The target is a bacterial TIGR00725 family protein.

Target sequence: MTVQVAVCGPGECSDEDAAAARRVGELLAARGAVVICGGGGGVMTAVAAGARAAGGLVIGVWPGDSREGASPDLSATIVTGMGEARNAVIVRSADAVISVGGSWGTLSEVALAMRRGGIPVVALGGWRVVGAGGGDVPGVRHVATPEEAVAAALG

Starting minibinder sequence: SLAEELAEFKEEMKELYDEISDYLRDNFFVRDGLVYNLDDDSPATEEDMAPWYDLIDEMADKVEAMLEKLRQ

Predicted structure:
Amino acid sequence: MTVQVAVCGPGECSDEDAAAARRVGELLAARGAVVICGGGGGVMTAVAAGARAAGGLVIGVWPGDSREGASPDLSATIVTGMGEARNAVIVRSADAVISVGGSWGTLSEVALAMRRGGIPVVALGGWRVVGAGGGDVPGVRHVATPEEAVAAALG
Amino acid sequence: SLAEELAEFKEEMKELYDEISDYLRDNFFVRDGLVYNLDDDSPATEEDMAPWYDLIDEMADKVEAMLEKLRQ
Repeated sequence: MTVQVAVCGPGECSDEDAAAARRVGELLAARGAVVICGGGGGVMTAVAAGARAAGGLVIGVWPGDSREGASPDLSATIVTGMGEARNAVIVRSADAVISVGGSWGTLSEVALAMRRGGIPVVALGGWRVVGAGGGDVPGVRHVATPEEAVAAALG
Repeated sequence: SLAEELAEFKEEMKELYDEISDYLRDNFFVRDGLVYNLDDDSPATEEDMAPWYDLIDEMADKVEAMLEKLRQ
């Protein structure tokens, strides 16, 4: 069964986060994984571009009522009309979740992935919440590089 | 009808997303990648953010409930 990896991140991001997301996409595609994302800008379009450049598939789970505004690099766009609730579809479809960068929306997607449980949840950069022991909250693995993120997600 | 139930579901999800956004904006800020409490500038803990986690749980539960209806 083909591995599906959800990649989440802000719709507007720094050049550094875009470059990291592009690299994650390239590495996932080189490993034969399908990328699932929200289909928008920033990290989402960067990961799509990286995966497509490496010959991979990118499925967008789009919140709107039509494909208008979705990233041009998606292999297919699932038009849900669900708004932000489509993030739960993204997380349910994944064998692993990688987040790149930080926003309140991205942090909430990480929390959805943690709530689901049973799959790797990997944060490349991004925002942190302090766990009960003073370190990171359990259930998310923070990494520093795209190579580390893909290795952690795919095992 | 299914169309009416889907429309209600979308509205509930929008309202819940707005509630999540309002809660985060009203209580926290981020500095150097770490989440802080607005009221005393201390690092926000998992316990401080528990109401946000509860809202996330509610969102996930509503999605699961809708999917279960569709299977029946």

All structures described here, and all gains, losses and neutral effects, are computed estimates rather than measurements.

After the first step, W52I, the predicted affinity for the target is about the same. In the binder's second helix, W52 lies against target L107, S108 and A111 and hydrogen-bonds to S108, whereas isoleucine only grazes A111. The contacts do not explain why this loss is tolerated. The starting design remains the current lead.

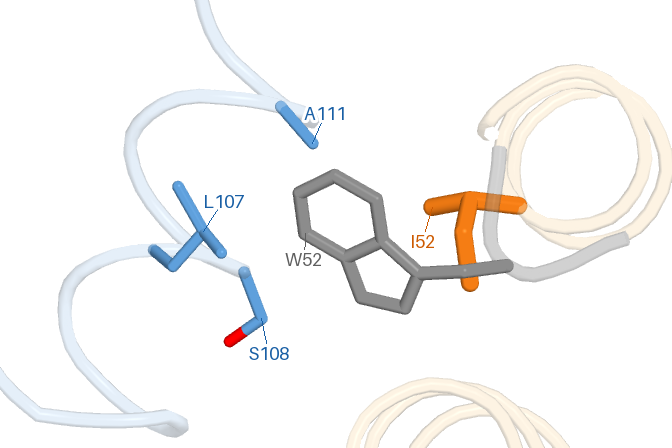
W52I is shown with the old side chain in gray, the new one in orange, and target L107, S108 and A111 in blue. Dashes in these pictures mark polar contacts in a single prediction; the discussion ignores those that don't recur across predictions.

If the binder undergoes S21M + F28Y, its complex with the target is expected to form far more readily. S21, in the first helix, has no stable partner, but methionine reaches target W104 and G105. Position 28, on the first strand, rests against W104 with either ring. The new nonpolar contact is a plausible source of the gain, although this step cannot separate the substitutions. Both are carried forward.

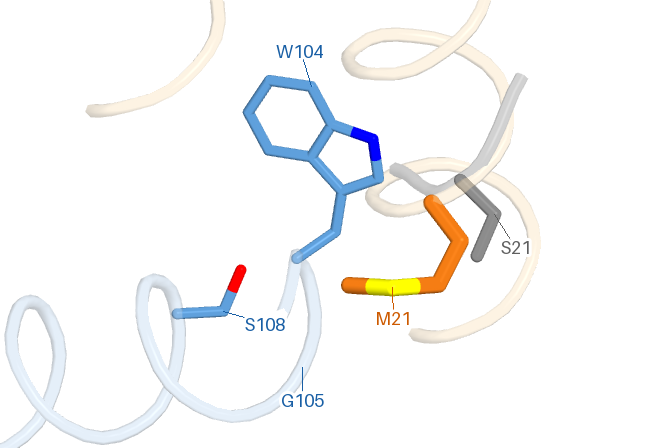
S21M is shown beside target W104, G105 and S108.

Within the current lead, the L38K change leaves predicted affinity essentially unaltered. Neither leucine nor lysine makes a lasting target contact from this loop, which probably explains its tolerance of a charge. A salt bridge appears between binder E64 and target R115 without evident benefit, and the substitution is not kept.

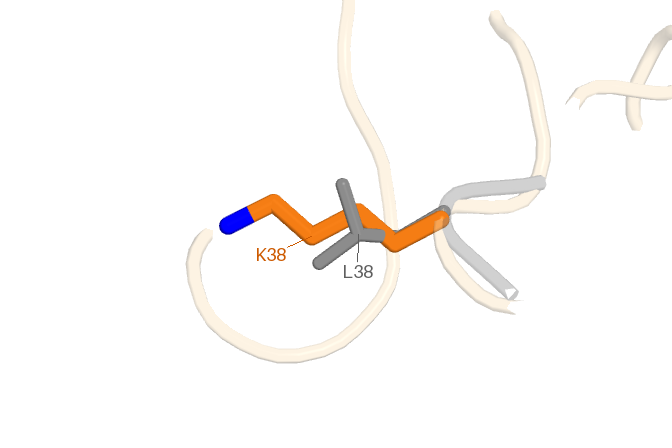
L38K is shown with no target residue near enough to draw.

Modelled binding, given Y28F + F29Y, stays roughly level, and the current lead stands. The restored phenylalanine still lies against target W104, which neighbouring binder position 29 only brushes with either side chain. The Y28 hydroxyl thus seems dispensable, pointing to M21 as the main source of the earlier gain.

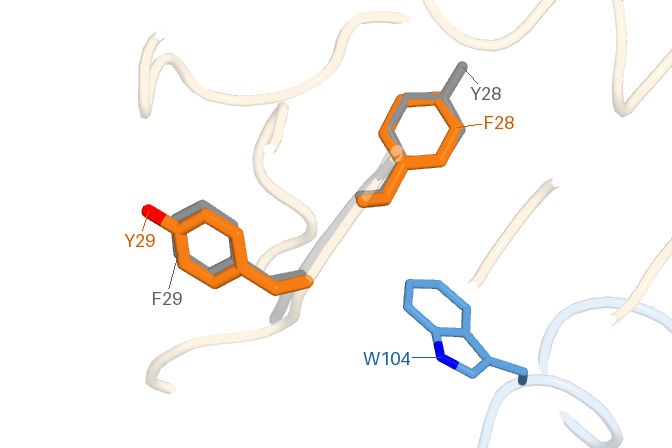
Y28F + F29Y is shown with target W104.

With I56Y, the binder's predicted hold on the target loosens greatly. I56, in the second helix, fits against target S108, A111 and L112. Tyrosine keeps these partners and hydrogen-bonds to S108, but binder W52 loses its own bond to S108, M21 leaves target G105, and binder E46 loses a bond to the backbone of target A132. The ring may be too bulky here, displacing other parts of the interface. I56 is retained.

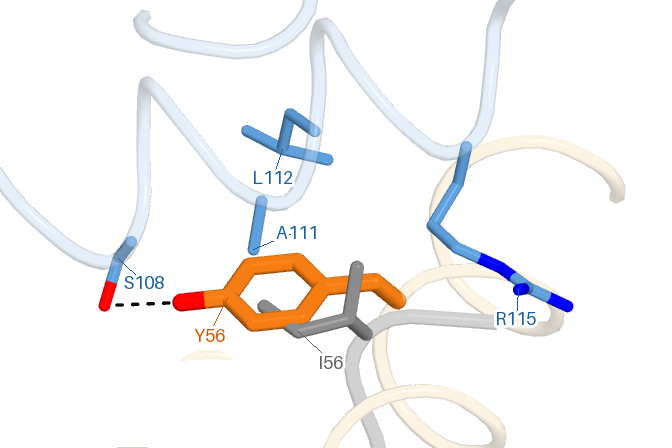
I56Y is shown among target S108, A111, L112 and R115.

When introduced into the current lead, V35D is predicted to impair binding severely. V35, on the second strand, pairs its backbone with that of target R128 and sets its side chain against target W104 and V129. The variant cannot be placed reliably on the target, so its contacts are unknown. Aspartate is costly to bury and forms strands poorly, and either property could be responsible. Valine stays.

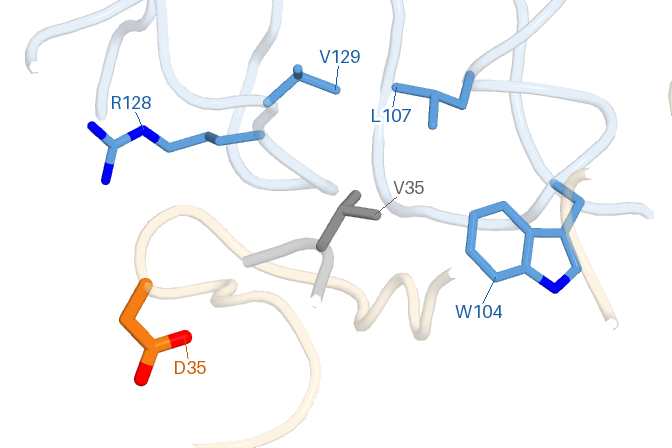
V35D, overlaid on the pose of the earlier design, is shown with target W104, L107, R128 and V129.

After A44Q, the computed affinity is lower, and the substitution is discarded. The binder's loop residue A44 makes a backbone hydrogen bond with target V130. Glutamine instead leans on target V129, and binder E46 also loses its bonds to the target backbone at V130 and A132. The side-chain contacts gained apparently cannot replace this backbone pairing.

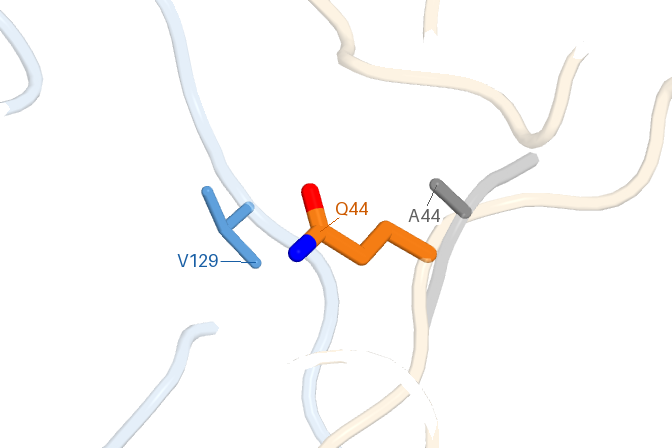
A44Q is shown next to target V129.

If the binder undergoes Y28S, the complex is expected to form less readily. Serine still touches target W104 from the first strand, but offers the indole much less surface. Since phenylalanine appears to serve as well as tyrosine, the aromatic ring is probably what matters. The current lead keeps Y28.

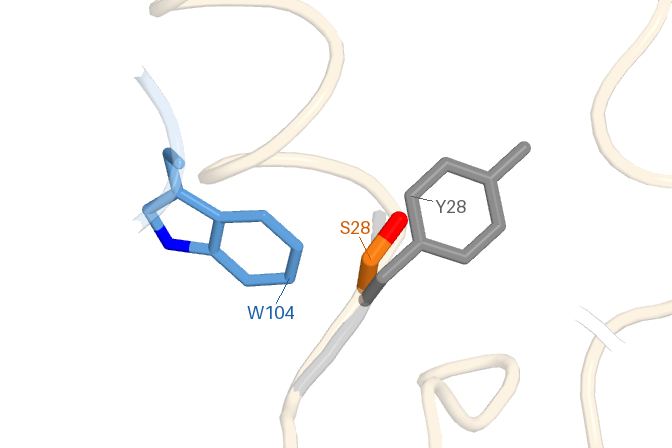
Y28S is shown with target W104.

Within the binder, K14T + M59I makes little difference to predicted affinity. In the first helix, K14 hydrogen-bonds to the backbone of target G81 and touches target M82, while threonine does neither. Binder K10 shifts its bond from target T80 to G81, perhaps compensating. In the second helix, isoleucine preserves the contact of M59 with target L112. Neither substitution is adopted.

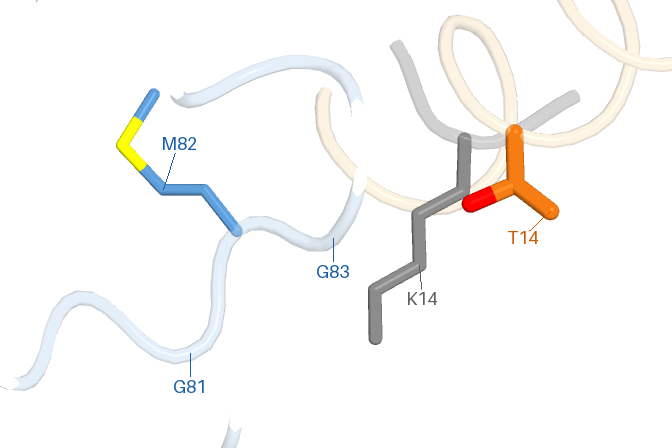
K14T is shown near target G81, M82 and G83.

Given V30E, predicted binding stays about level. V30, on the first strand, touches target W104 and W127, and glutamate keeps only W127. The position may be exposed enough for the carboxylate to remain in water, which would explain the contrast with V35D. The current lead is unchanged.

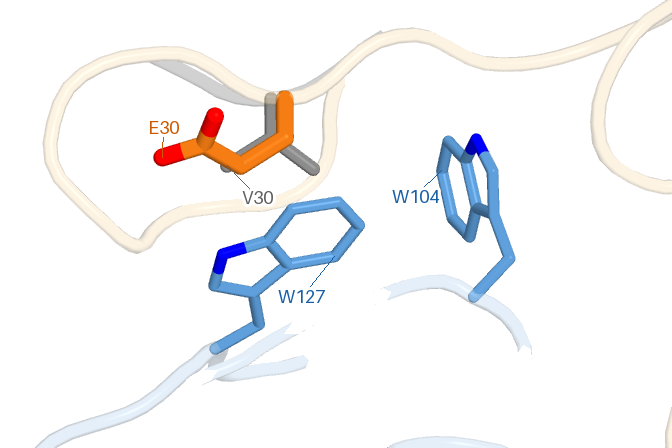
V30E is shown with target W104 and W127.

With L24F, the modelled hold on the target loosens. Leucine in the first helix meets target W104, and phenylalanine extends to target L107 and W127 as well. However, binder M21 loses target G105, and binder K14 loses target G81 and M82. The larger ring may shift the helix, so that wider local contact comes with a poorer overall fit. L24 is kept.

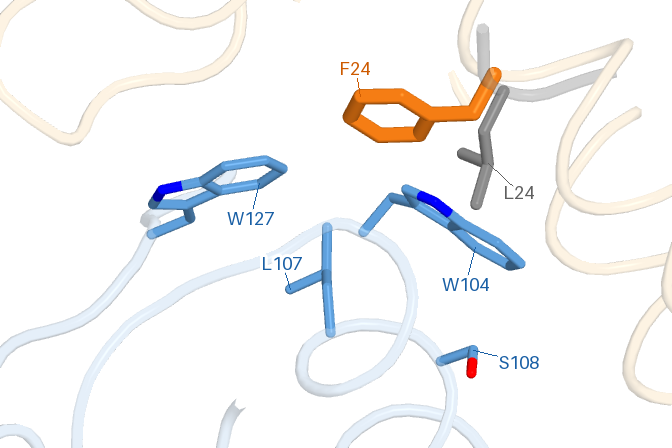
L24F is shown among target W104, L107, S108 and W127.

When introduced into the binder, K14A has no appreciable effect on predicted binding and is not carried forward. Alanine gives up the contacts with target G81 and M82, while binder F9 picks up M82 and binder K10 forms a salt bridge with target D65. As with threonine at this position, neighbouring residues seem able to compensate.

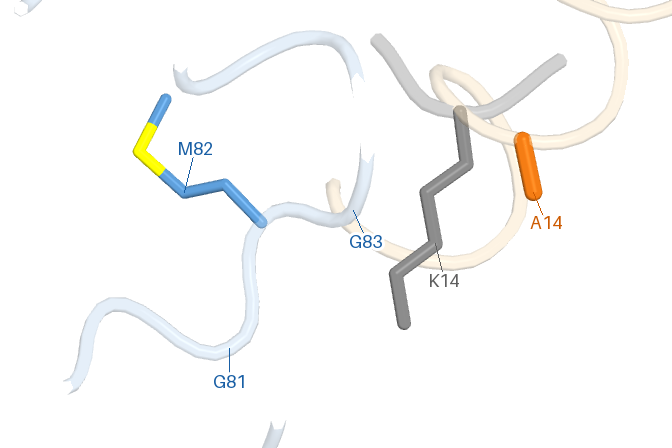
K14A is shown near target G81, M82 and G83.

After Y17W, the predicted affinity is higher. Tyrosine in the first helix touches only target E84. Tryptophan keeps that contact, adds a hydrogen bond to E84, and spreads across target A85, N87, G105 and S108. The indole, with its broad face and hydrogen-bond donor, appears to fill a partly polar hollow that tyrosine leaves open. This variant becomes the current lead.

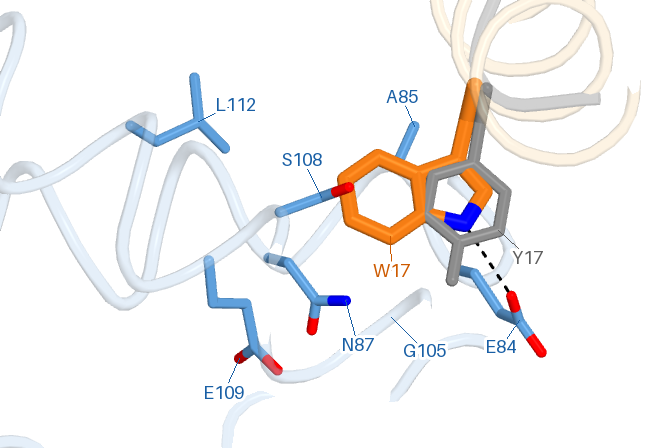
Y17W is shown with target residues including E84, A85, N87, G105 and S108.

If this new lead undergoes D57P, the complex is expected to form far less readily. D57, in the second helix, makes a salt bridge with target R115. Proline merely touches the arginine, and binder A60 and D61 lose their interactions with it too. Proline removes the charge and lacks the amide hydrogen a helix needs, so lost attraction and helix distortion may both contribute. D57 stays.

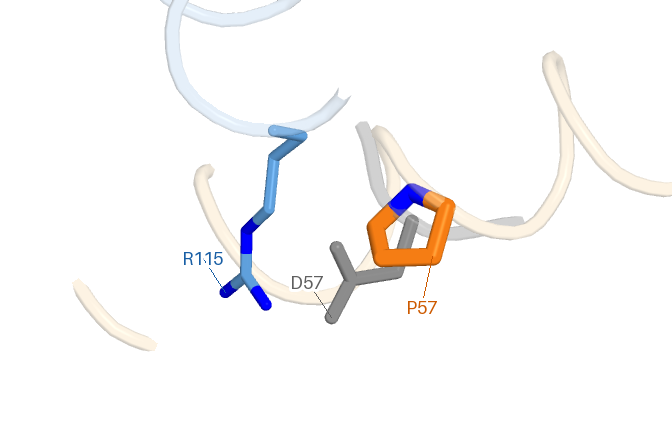
D57P is shown beside target R115.

Within the binder, the W17S change sharply decreases predicted affinity. Serine remains in contact with target E84 but loses the hydrogen bond, along with target A85, N87, G105 and S108. Such a small side chain presumably leaves the hollow empty, and the current lead keeps tryptophan.

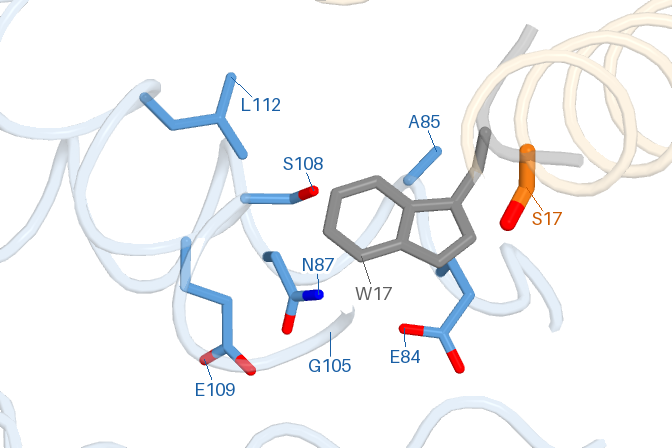
W17S is shown with target residues including E84, A85, N87, G105 and S108.

Computed binding, given F29Y alone, stays about level, and the substitution is left out. Either ring only skims target W104 from the first strand. It is therefore unlikely that F29Y masked a cost of Y28F earlier, which strengthens the case for M21.

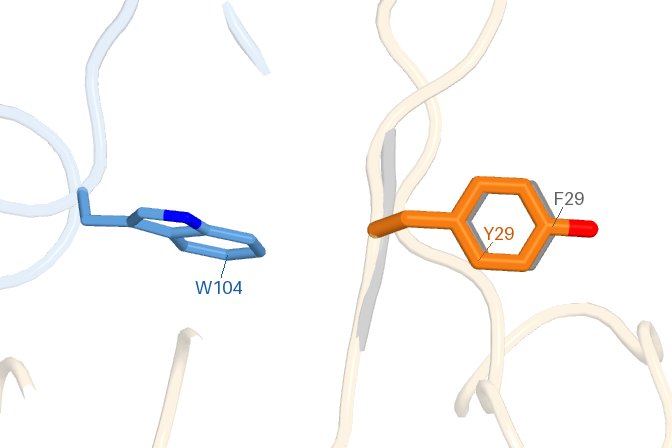
F29Y is shown with target W104.

With W17H, the predicted hold on the target loosens. Histidine is aromatic and can donate a hydrogen bond, yet here it only rests against target E84, without the bond or the wider reach of tryptophan. Taken with tyrosine and serine, this suggests that the site rewards the full size of the indole. W17 is retained.

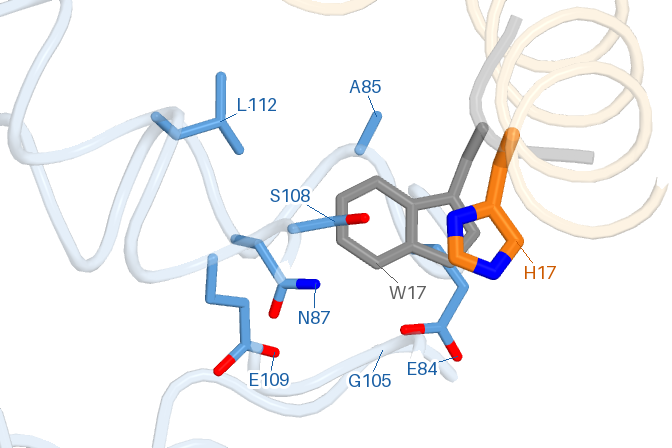
W17H is shown with target residues including E84, A85, N87, G105 and S108.

When introduced into the current lead, A60N is predicted to improve binding. Alanine in the second helix touches target R115, whereas asparagine hydrogen-bonds to the backbone of target L112. Binder Y53 and I56 now contact R115, and Y53 also reaches target M114, although binder D61 loses its salt bridge to R115. The new bond and added packing appear to outweigh that loss, and the substitution is kept.

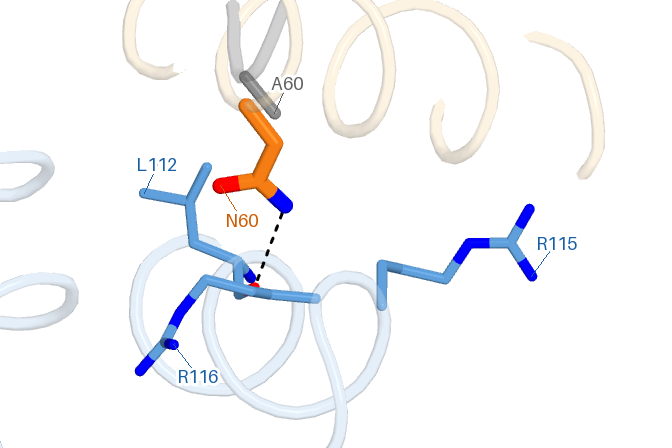
A60N is shown with target L112, R115 and R116.

The best design overall carries Y17W + S21M + F28Y + A60N. Its interface is modelled with confidence, and it is predicted to bind far better than the starting design.

Final sequence: SLAEELAEFKEEMKELWDEIMDYLRDNYFVRDGLVYNLDDDSPATEEDMAPWYDLIDEMNDKVEAMLEKLRQ

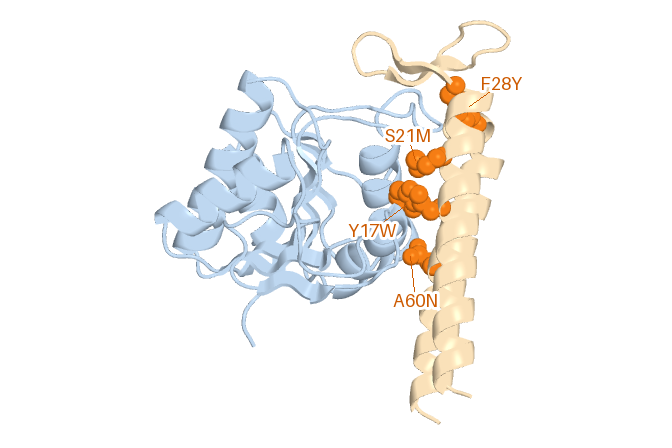
The final complex is shown with the target in pale blue, the binder in pale orange, and the side chains that differ from the start as orange spheres.

Against this target, the predictions favor a binder with tryptophan at position 17, spanning target E84 to S108, and nonpolar side chains around target W104: methionine at 21, leucine at 24 and an aromatic ring at 28. They favor backbone pairing with target R128 and V130, supported by binder V35 and A44. Along the second helix, they favor a compact hydrophobic residue such as isoleucine at 56, aspartate at 57 facing target R115, and asparagine at 60 to bond with the backbone of target L112.

Binder positions 14, 29, 30, 38, 52 and 59 tolerate the substitutions tried, so a visible contact need not be an important one. The predictions argue against smaller side chains at 17, loss of the ring at 28, aromatic bulk at 24 or 56, aspartate at 35, glutamine at 44 and proline at 57.